# Designing a minibinder against a DUF3368 domain-containing protein

The target is a DUF3368 domain-containing protein from Acidobacteriota.

Target sequence: MKEAVVADSTCLIALERLGHLDILPALFEPIYAPREVAREFGLPLPWLHVVDLADPERVLFLSASVDAGEAEAIVLARELGLKIILDDLRARRLARRFELDVIGTLGILVRAKKQGILAHLGPLLAELEASGFHMTRELKEEALRQASE

Starting binder: SEQEAKRRIMIELEVQGDGGINPRKYLTDEEEEEERRDLEILFPGMLRIARELLELIRAGDPADRERIEALARALRFAIRFLAVQYAELAARQ

Predicted complex (target, then binder):
């Protein structure tokens, strides 16, 4: 049984650019997003469940710290008690303070490779770097090691 | 140190990877200072909630009752969250 997750727009955009959006429904079910994340991504996805926040005024609390999509995603993940996909360092730190489990785009790619969903991680890491995703050499090497490449 | 460097890489991958481990307990002094700064920038958001709540209370419009209740819940949440976080930081001193 696949675990549920709350998505952020950064990961959706990154995977769409790589041509690998299909990784997300292969790893997670259901996949939720708040409306701001769906708006930022801009394309309909049949497996993406766009939901309203029960406590939207909590977003104001985070409004100076993280962007609007991230704030809504953190509030939603806290309401649902679910894992959250986040890549921004500050957003990840705050989500951990809210006691949320966090996974990022790189970790999703590693997990997809380990589960046989993705055949080769290396070329995708190169594409992700070229698109502006920041990885230290040590982080990239460890991701490849975990993926057995 | 080499052990610190490996711990940082594993925390980074766990945050962007298969997240079964909570790495918060292994933060360096520099990472803890960054979290203190991140907590400080939550104060403007809390103050905004309080200001909006006061404005609606002063206006006295019955149509605002639900919004007033939602802002009060958000303010309570923000105060409790920050109080817990700062109590935890103080305990590490």
């Amino acid at each position: 049984m696949k675990e549920a997750v709350v998505a952020d727009s950064t990961c959706l955009i990154a995977l769409e650019r790589l041509g690998h959006l299909d990784i997300l429904p292969a790893l997670f079910e259901p996949i939720y997003a708040p409306r701001e994340v769906a708006r930022e991504f801009g394309l309909p996805l049949p497996w993406l469940h766009v939901v309203d926040l029960a406590d939207p005024e909590r977003v104001l609390f985070l409004s100076a710290s993280v962007d609007a999509g991230e704030a809504e995603a953190i509030v939603l993940a806290r309401e649902l008690g679910l894992k959250i996909i986040l890549d921004d360092l500050r957003a990840r730190r705050l989500a951990r303070r809210f006691e949320l489990d966090v996974i990022g785009t790189l970790g999703i790619l590693v997990r997809a490779k380990k589960q046989g969903i993705l055949a080769h991680l290396g070329p995708l890491l190169a594409e992700l770097e070229a698109s502006g995703f920041h990885m230290t050499r040590e982080l990239k090497e460890e991701a490849l090691r975990q993926a057995s490449e | 140190s080499e052990q610190e460097a490996k711990r940082r890489i594993m925390i980074e991958l766990e945050v962007q990877g298969d997240g079964g481990i909570n790495p918060r307990k292994y933060l360096t002094d520099e990472e803890e200072e960054e979290e203190r700064r991140d907590l400080e920038i939550l104060f403007p958001g809390m103050l905004r909630i309080a200001r909006e709540l006061l404005e609606l209370i002063r206006a006295g419009d019955p149509a605002d009752r639900e919004r007033i209740e939602a802002l009060a819940r958000a303010l309570r949440f923000a105060i409790r969250f920050l109080a817990v976080q700062y109590a935890e930081l103080a305990a590490r001193q």

All structures and binding effects here are computational predictions, with no experimental measurements behind them.

## Alanine in place of Pro23, glutamate in place of Asp38, leucine in place of Ala70

The binder's loop residue Pro23 grazes target Arg96, Asp38 in helix 2 forms salt bridges with target Arg90 and Arg93, and Ala70 in helix 3 just reaches target Glu57. The variant is predicted to strengthen binding and becomes the running best, carrying all three substitutions forward.

Ala23 still grazes Arg96, Glu38 keeps the Arg90 bridge, and Leu70 packs against Glu57. The pose shifts, with binder Ile11 replacing Ile9 against target Glu138 and Glu142. Leucine's extra surface may help, but no substitution is isolated.

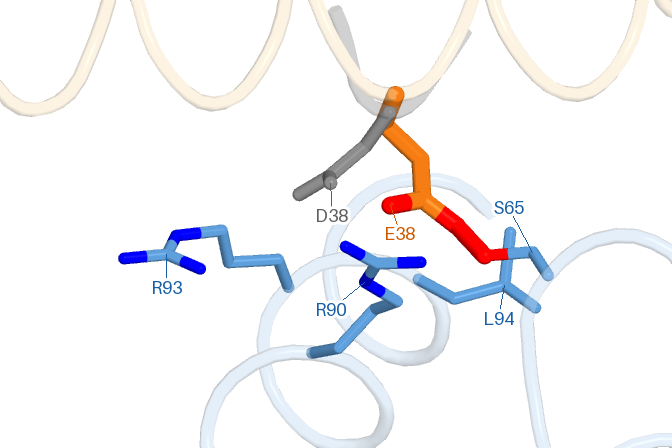
Glutamate in place of Asp38 near target Arg90 and Arg93, with the old side chain gray, the new one orange and target residues blue. Each close-up shows one of several predicted models, with close polar atoms joined by dashes; some don't hold up in repeat predictions, and the text doesn't count them.

## Aspartate in place of Glu12, proline in place of Arg24, lysine in place of Leu70

Binder Glu12, in helix 1, sits against the like-charged target Glu142 and makes a backbone hydrogen bond with Gln146. Loop residue Arg24 rests on target Arg96, and Leu70 on Glu57. These substitutions are predicted to weaken binding.

Asp12 bridges to target Arg92, Pro24 loses contact, and Lys70 stays on Glu57. The pose shifts and Ile11 loses its packing, which may outweigh the new charge pair.

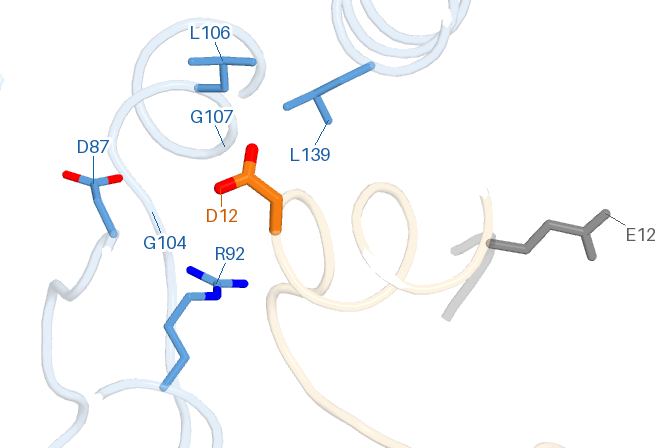
Aspartate in place of Glu12 near target Arg92 and Leu139, with the old binder laid onto the new pose.

## Alanine in place of Arg8, Asp18 and Leu82

Binder Arg8, in helix 1, forms a salt bridge with target Glu142. Loop residue Asp18 brushes target Val102, and Leu82 in helix 3 packs against target Phe61. Predicted binding weakens sharply.

None of the alanines holds a steady contact, and Ile11 is displaced as the pose shifts. Losing both a charge pair and hydrophobic packing is a plausible cause.

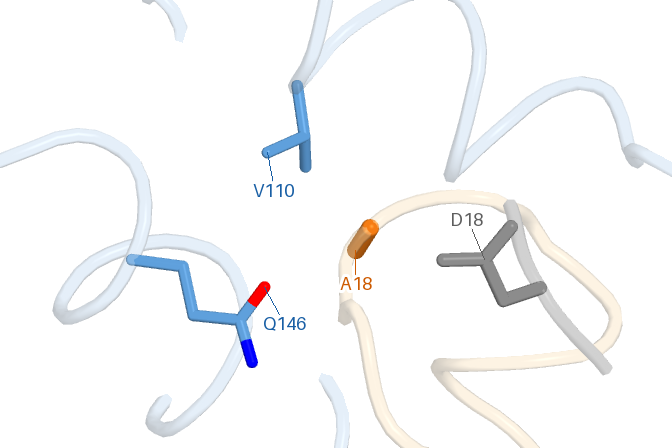
Alanine in place of Asp18, with target Val110 and Gln146 and the old binder laid onto the new pose.

## Alanine in place of Glu34, aspartate in place of Glu38

On binder helix 2, Glu34 lies against target Arg93 and Glu38 pairs with Arg90. Predicted binding is essentially unchanged, so the running best stays.

Ala34 still touches Arg93, while Asp38 bridges to both arginines. Either acid seems to suit position 38, which suggests the earlier gain owed little to glutamate.

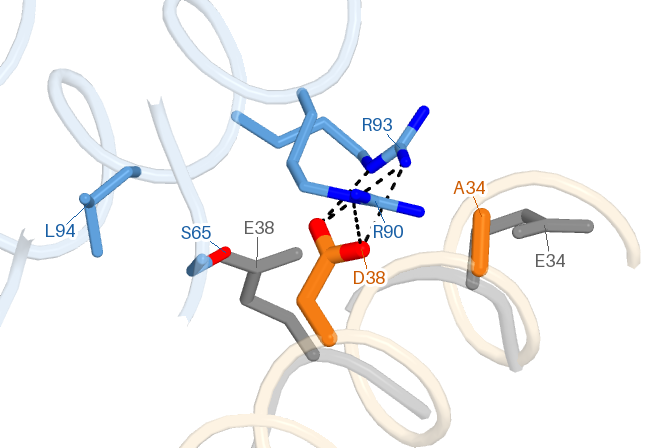
Aspartate in place of Glu38 and alanine in place of Glu34, near target Arg90 and Arg93.

## Lysine in place of Ile49, phenylalanine in place of Leu82

Binder Ile49, in helix 2, covers target Leu60 and Phe61, and Leu82 also meets Phe61. This pair is predicted to weaken binding greatly.

Lys49 keeps only Leu60, while Phe82 stays on Phe61. A charge probably suits this hydrophobic patch poorly, and the larger ring may crowd its neighbors, as binder Phe81 loses target Arg97.

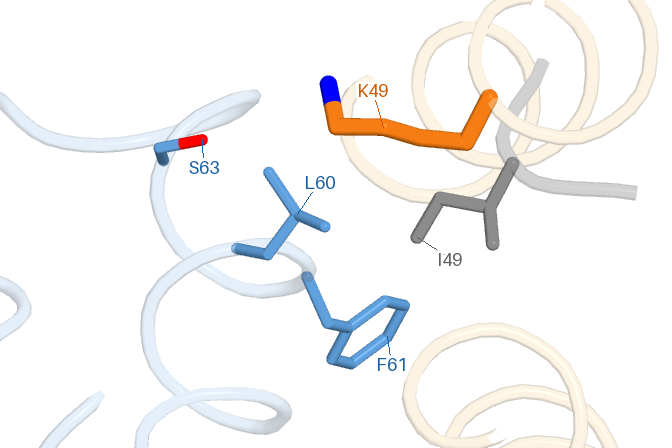
Lysine in place of Ile49, beside target Leu60, Phe61 and Ser63.

## Arginine in place of Glu12, lysine in place of Ile21, glycine in place of Ala78

Binder Glu12 lies by target Glu142 and Gln146, loop residue Ile21 touches target Glu99, and Ala78 in helix 3 meets Phe61. The prediction shows no real change in binding, and nothing is kept.

Arg12 retains the Gln146 bond but trades one like-charged neighbor for another, target Arg145. Lys21 adds a backbone hydrogen bond to target Leu100, while Gly78 hardly reaches Phe61. Small gains and losses may cancel.

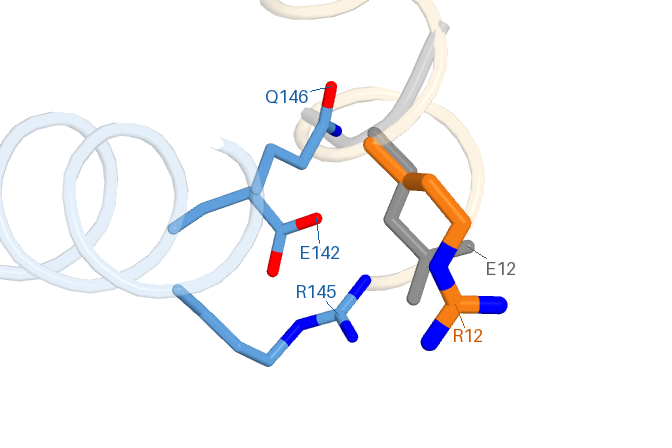
Arginine in place of Glu12, with target Glu142, Arg145 and Gln146.

## Glutamate in place of Leu27, tryptophan in place of Leu39, tyrosine in place of Met46

The binder's loop residue Leu27 skims target Arg96. In helix 2, Leu39 packs against target Arg97 and Met46 grazes Phe61. The variant is predicted to weaken binding substantially.

Glu27 and Trp39 make no lasting contact, and Tyr46 remains marginal. Leucine may fit against the aliphatic stem of Arg97 better than a bulky ring does.

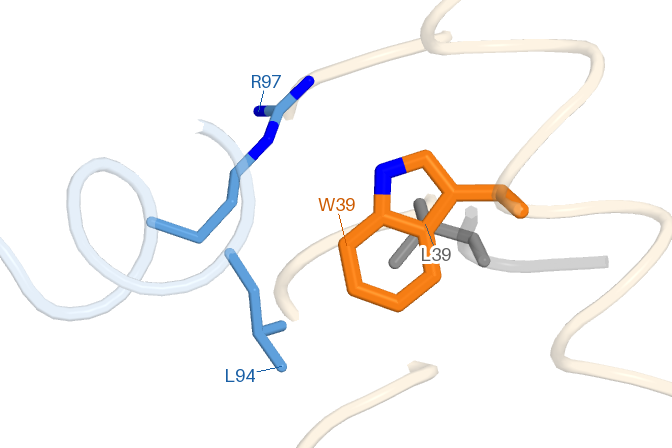
Tryptophan in place of Leu39, with target Leu94 and Arg97.

## Glycine in place of Gln16, phenylalanine in place of Leu39, isoleucine in place of Leu82

Binder Gln16, in helix 1, makes a backbone hydrogen bond with target Arg111. Leu39 rests on target Arg97 and Leu82 on Phe61. A large drop in binding strength is predicted.

All three new residues lose touch with the target, and the pose shifts. Glycine may loosen the helix, while the other two change the shape of the hydrophobic face.

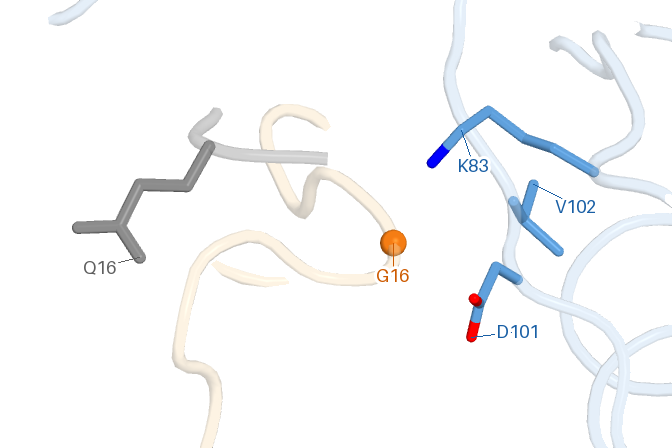
Glycine in place of Gln16, with target Lys83, Asp101 and Val102 and the old binder laid onto the new pose.

## Alanine in place of Val15, aspartate in place of Gly17, threonine in place of Ile41

Binder Val15, in helix 1, nestles among target Val110, Glu142, Ala143 and Gln146. Loop residue Gly17 hydrogen-bonds through its backbone to target Lys83, and Ile41 in helix 2 touches Ser65. Together the substitutions are predicted to weaken binding.

Only glancing contacts remain: Ala15 with target Val102, Asp17 with Arg111 and Thr41 with Ser65. Alanine is probably too small to fill valine's niche.

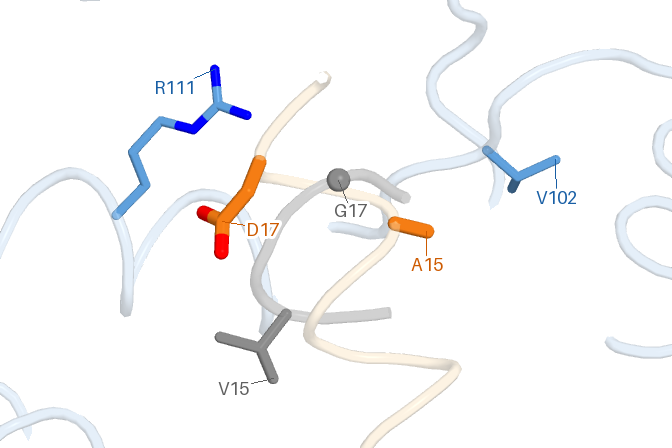
Alanine in place of Val15 and aspartate in place of Gly17, with target Val102 and Arg111 and the old binder laid onto the new pose.

## Lysine in place of Arg8 and Glu38

Binder Arg8 pairs with target Glu142, and Glu38 with target Arg90. The variant is predicted to weaken binding severely.

No reliable pose emerges, so new contacts are unknown. Position 8 keeps its charge, making the reversal at 38, beside Arg90 and Arg93, the likelier cause.

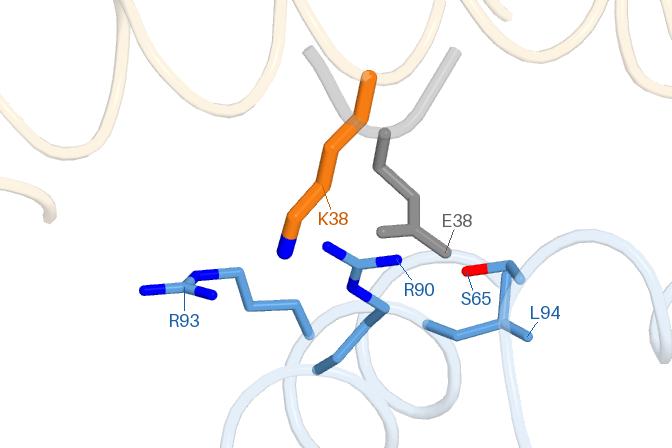
Lysine in place of Glu38 near target Arg90 and Arg93, with the variant laid onto the earlier design's pose.

## Lysine in place of Glu14, aspartate in place of Arg36, tyrosine in place of Phe77

Binder Glu14, in helix 1, brushes target Arg92 and Leu139, and Arg36 in helix 2 brushes Arg97. Phe77, in helix 3, packs against target Arg58, Phe61 and Phe98. Predicted binding is much weaker.

Lys14 and Asp36 have no stable contacts, Tyr77 loses Phe98, and a pose shift dislodges Ile11. The hydroxyl may fit poorly in this aromatic pocket.

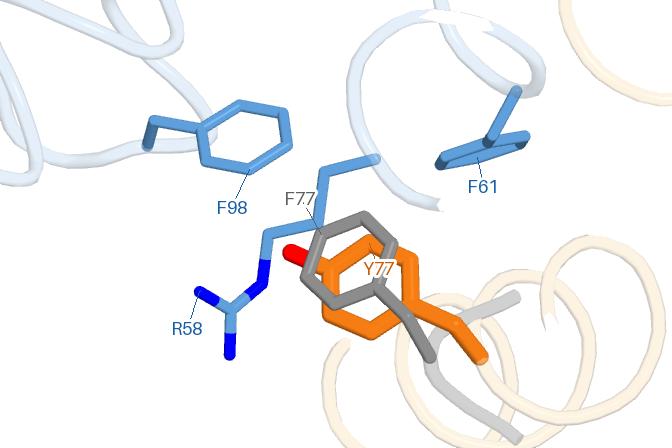
Tyrosine in place of Phe77, among target Arg58, Phe61 and Phe98.

## Valine in place of Ile41, serine in place of Ala78, isoleucine in place of Leu82

Binder Ile41 rests on target Ser65, while Ala78 and Leu82 both meet Phe61. These substitutions are predicted to weaken binding considerably.

Val41 makes a backbone hydrogen bond with Ser65, and Ser78 and Ile82 still touch Phe61, so local contacts explain little. The pose does shift, again costing Ile11 its packing.

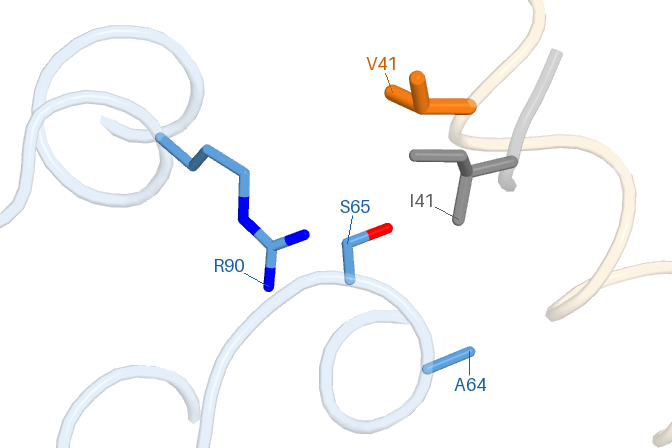
Valine in place of Ile41, with target Ala64, Ser65 and Arg90.

## Leucine in place of Ile11, glutamate in place of Gly17

Binder Ile11, in helix 1, packs against target Glu138, Leu139 and Glu142, and Gly17 bonds to Lys83. The pair is predicted to weaken binding.

In a shifted pose, Leu11 makes a backbone hydrogen bond with target Arg96 and Glu17 loses contact. Binder Ile9 takes over the vacated patch, but Val15 leaves target Val110. Helix 1 seems to sit less well this way, though either substitution could be responsible.

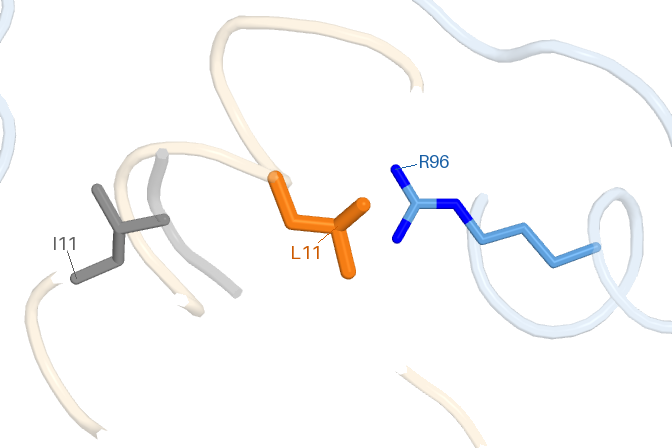
Leucine in place of Ile11 near target Arg96, with the old binder laid onto the new pose.

## Phenylalanine in place of Leu39, tyrosine in place of Phe77

Binder Leu39 lies on target Arg97, and Phe77 against Arg58, Phe61 and Phe98. The prediction is a steep loss of binding strength.

Phe39 reaches Arg97 this time, but binder Phe81 loses it, and Tyr77 again misses Phe98. Added bulk probably disturbs a close fit.

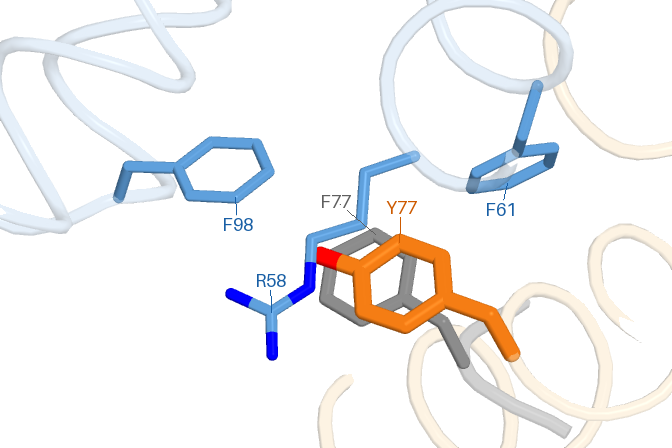
Tyrosine in place of Phe77, with target Arg58, Phe61 and Phe98.

## Valine in place of Glu34, leucine in place of Phe81

Binder Glu34 touches target Arg93, and Phe81 in helix 3 sits among target Phe61, Arg97 and Phe98. The variant is predicted to weaken binding drastically.

Its pose is too uncertain to read. Since position 34 tolerated alanine earlier, the lost aromatic ring is the stronger suspect.

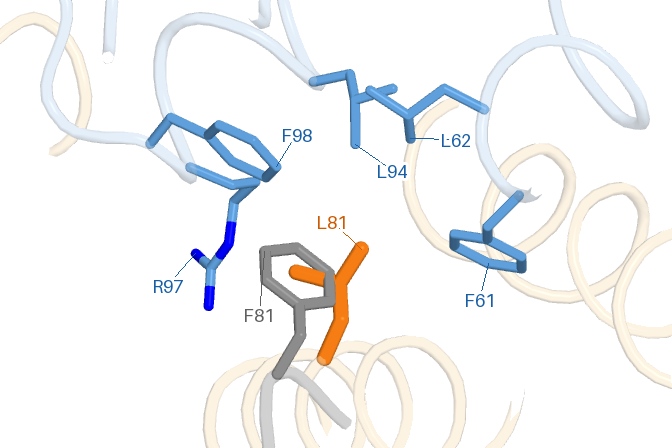
Leucine in place of Phe81, with target Phe61, Leu62, Leu94, Arg97 and Phe98.

## Asparagine in place of Leu39, alanine in place of Leu42, lysine in place of Phe77

Binder Leu39 contacts target Arg97, Leu42 in helix 2 contacts Phe61 and Ser65, and Phe77 occupies the pocket by Phe98. Predicted binding falls heavily.

There is no dependable pose. Making these hydrophobic residues polar, small or charged probably dismantles the center of the interface.

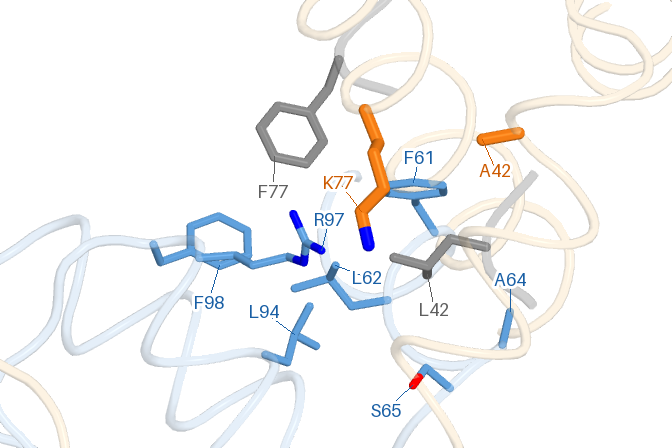
Alanine in place of Leu42 and lysine in place of Phe77 around target Phe61 and Phe98, with the variant laid onto the earlier design's pose.

## Glutamine in place of Glu14, glutamate in place of Lys25, lysine in place of Arg73

Binder Glu14 grazes target Arg92 and Leu139, loop residue Lys25 has no steady partner, and Arg73 in helix 3 bridges to target Glu57. Predicted binding stays about level, and the running best stands.

Gln14 gains a backbone hydrogen bond with Arg92 and packs against Leu139. Glu25 remains free, and Lys73 touches Glu57 without the bridge. These modest changes may offset one another.

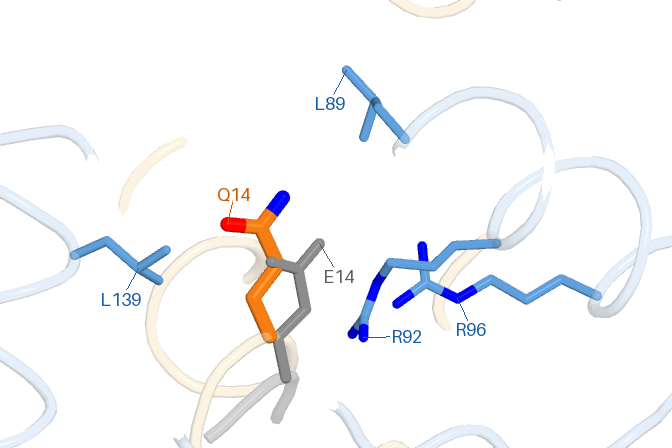
Glutamine in place of Glu14, with target Leu89, Arg92, Arg96 and Leu139.

## Proline in place of Gly20, phenylalanine in place of Leu70

The binder's loop residue Gly20 skims target Arg96, Leu100 and Val102, while Leu70 packs against Glu57. This variant is predicted to strengthen binding and becomes the running best.

Pro20 makes no steady contact, but Phe70 spreads across target Pro56, Glu57 and Leu60. The ring probably buries more nonpolar surface, and proline may stiffen the loop. Their contributions cannot be separated.

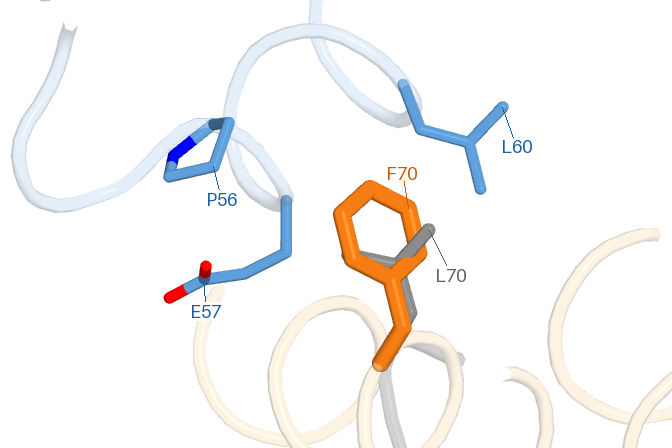
Phenylalanine in place of Leu70, against target Pro56, Glu57 and Leu60.

## The overall best design

The best design differs from the start at Pro20, Ala23, Glu38 and Phe70. It is predicted to bind more strongly, with a confidently modelled interface.

Final binder: SEQEAKRRIMIELEVQGDGPINARKYLTDEEEEEERRELEILFPGMLRIARELLELIRAGDPADRERIEFLARALRFAIRFLAVQYAELAARQ

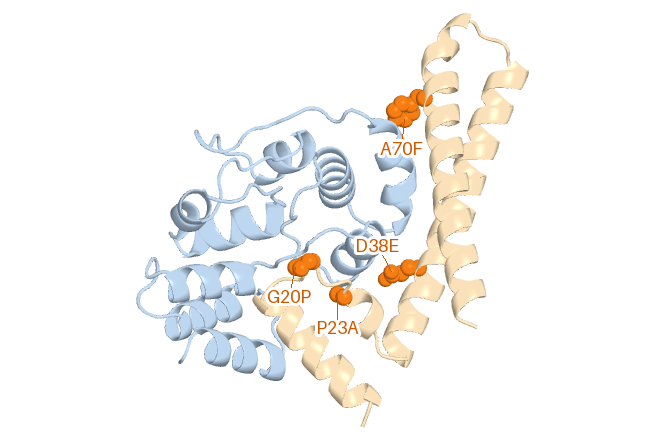
The final complex, with the target pale blue, the binder pale orange and side chains that differ from the start as orange spheres.

## What this target wants from a binder

The predictions favor a closely fitted hydrophobic face around target Phe61, Phe98 and the stem of Arg97. The binder supplies phenylalanine at 77 and 81, leucine at 39, 42 and 82, and isoleucine at 49. Every variant altering these fares much worse, although always with other substitutions present. At the edge, a large nonpolar residue at binder position 70 is favored over target Pro56 and Leu60.

The predictions also favor an acid at binder position 38, facing target Arg90 and Arg93, and keeping Arg8, Ile11 and Val15 against the target helix bearing Glu142. Binder positions 12, 21, 25, 34 and 73 appear more forgiving. Avoid positive charge at 38, charges or extra bulk in the hydrophobic center, tyrosine at 77, and substitutions that unseat helix 1.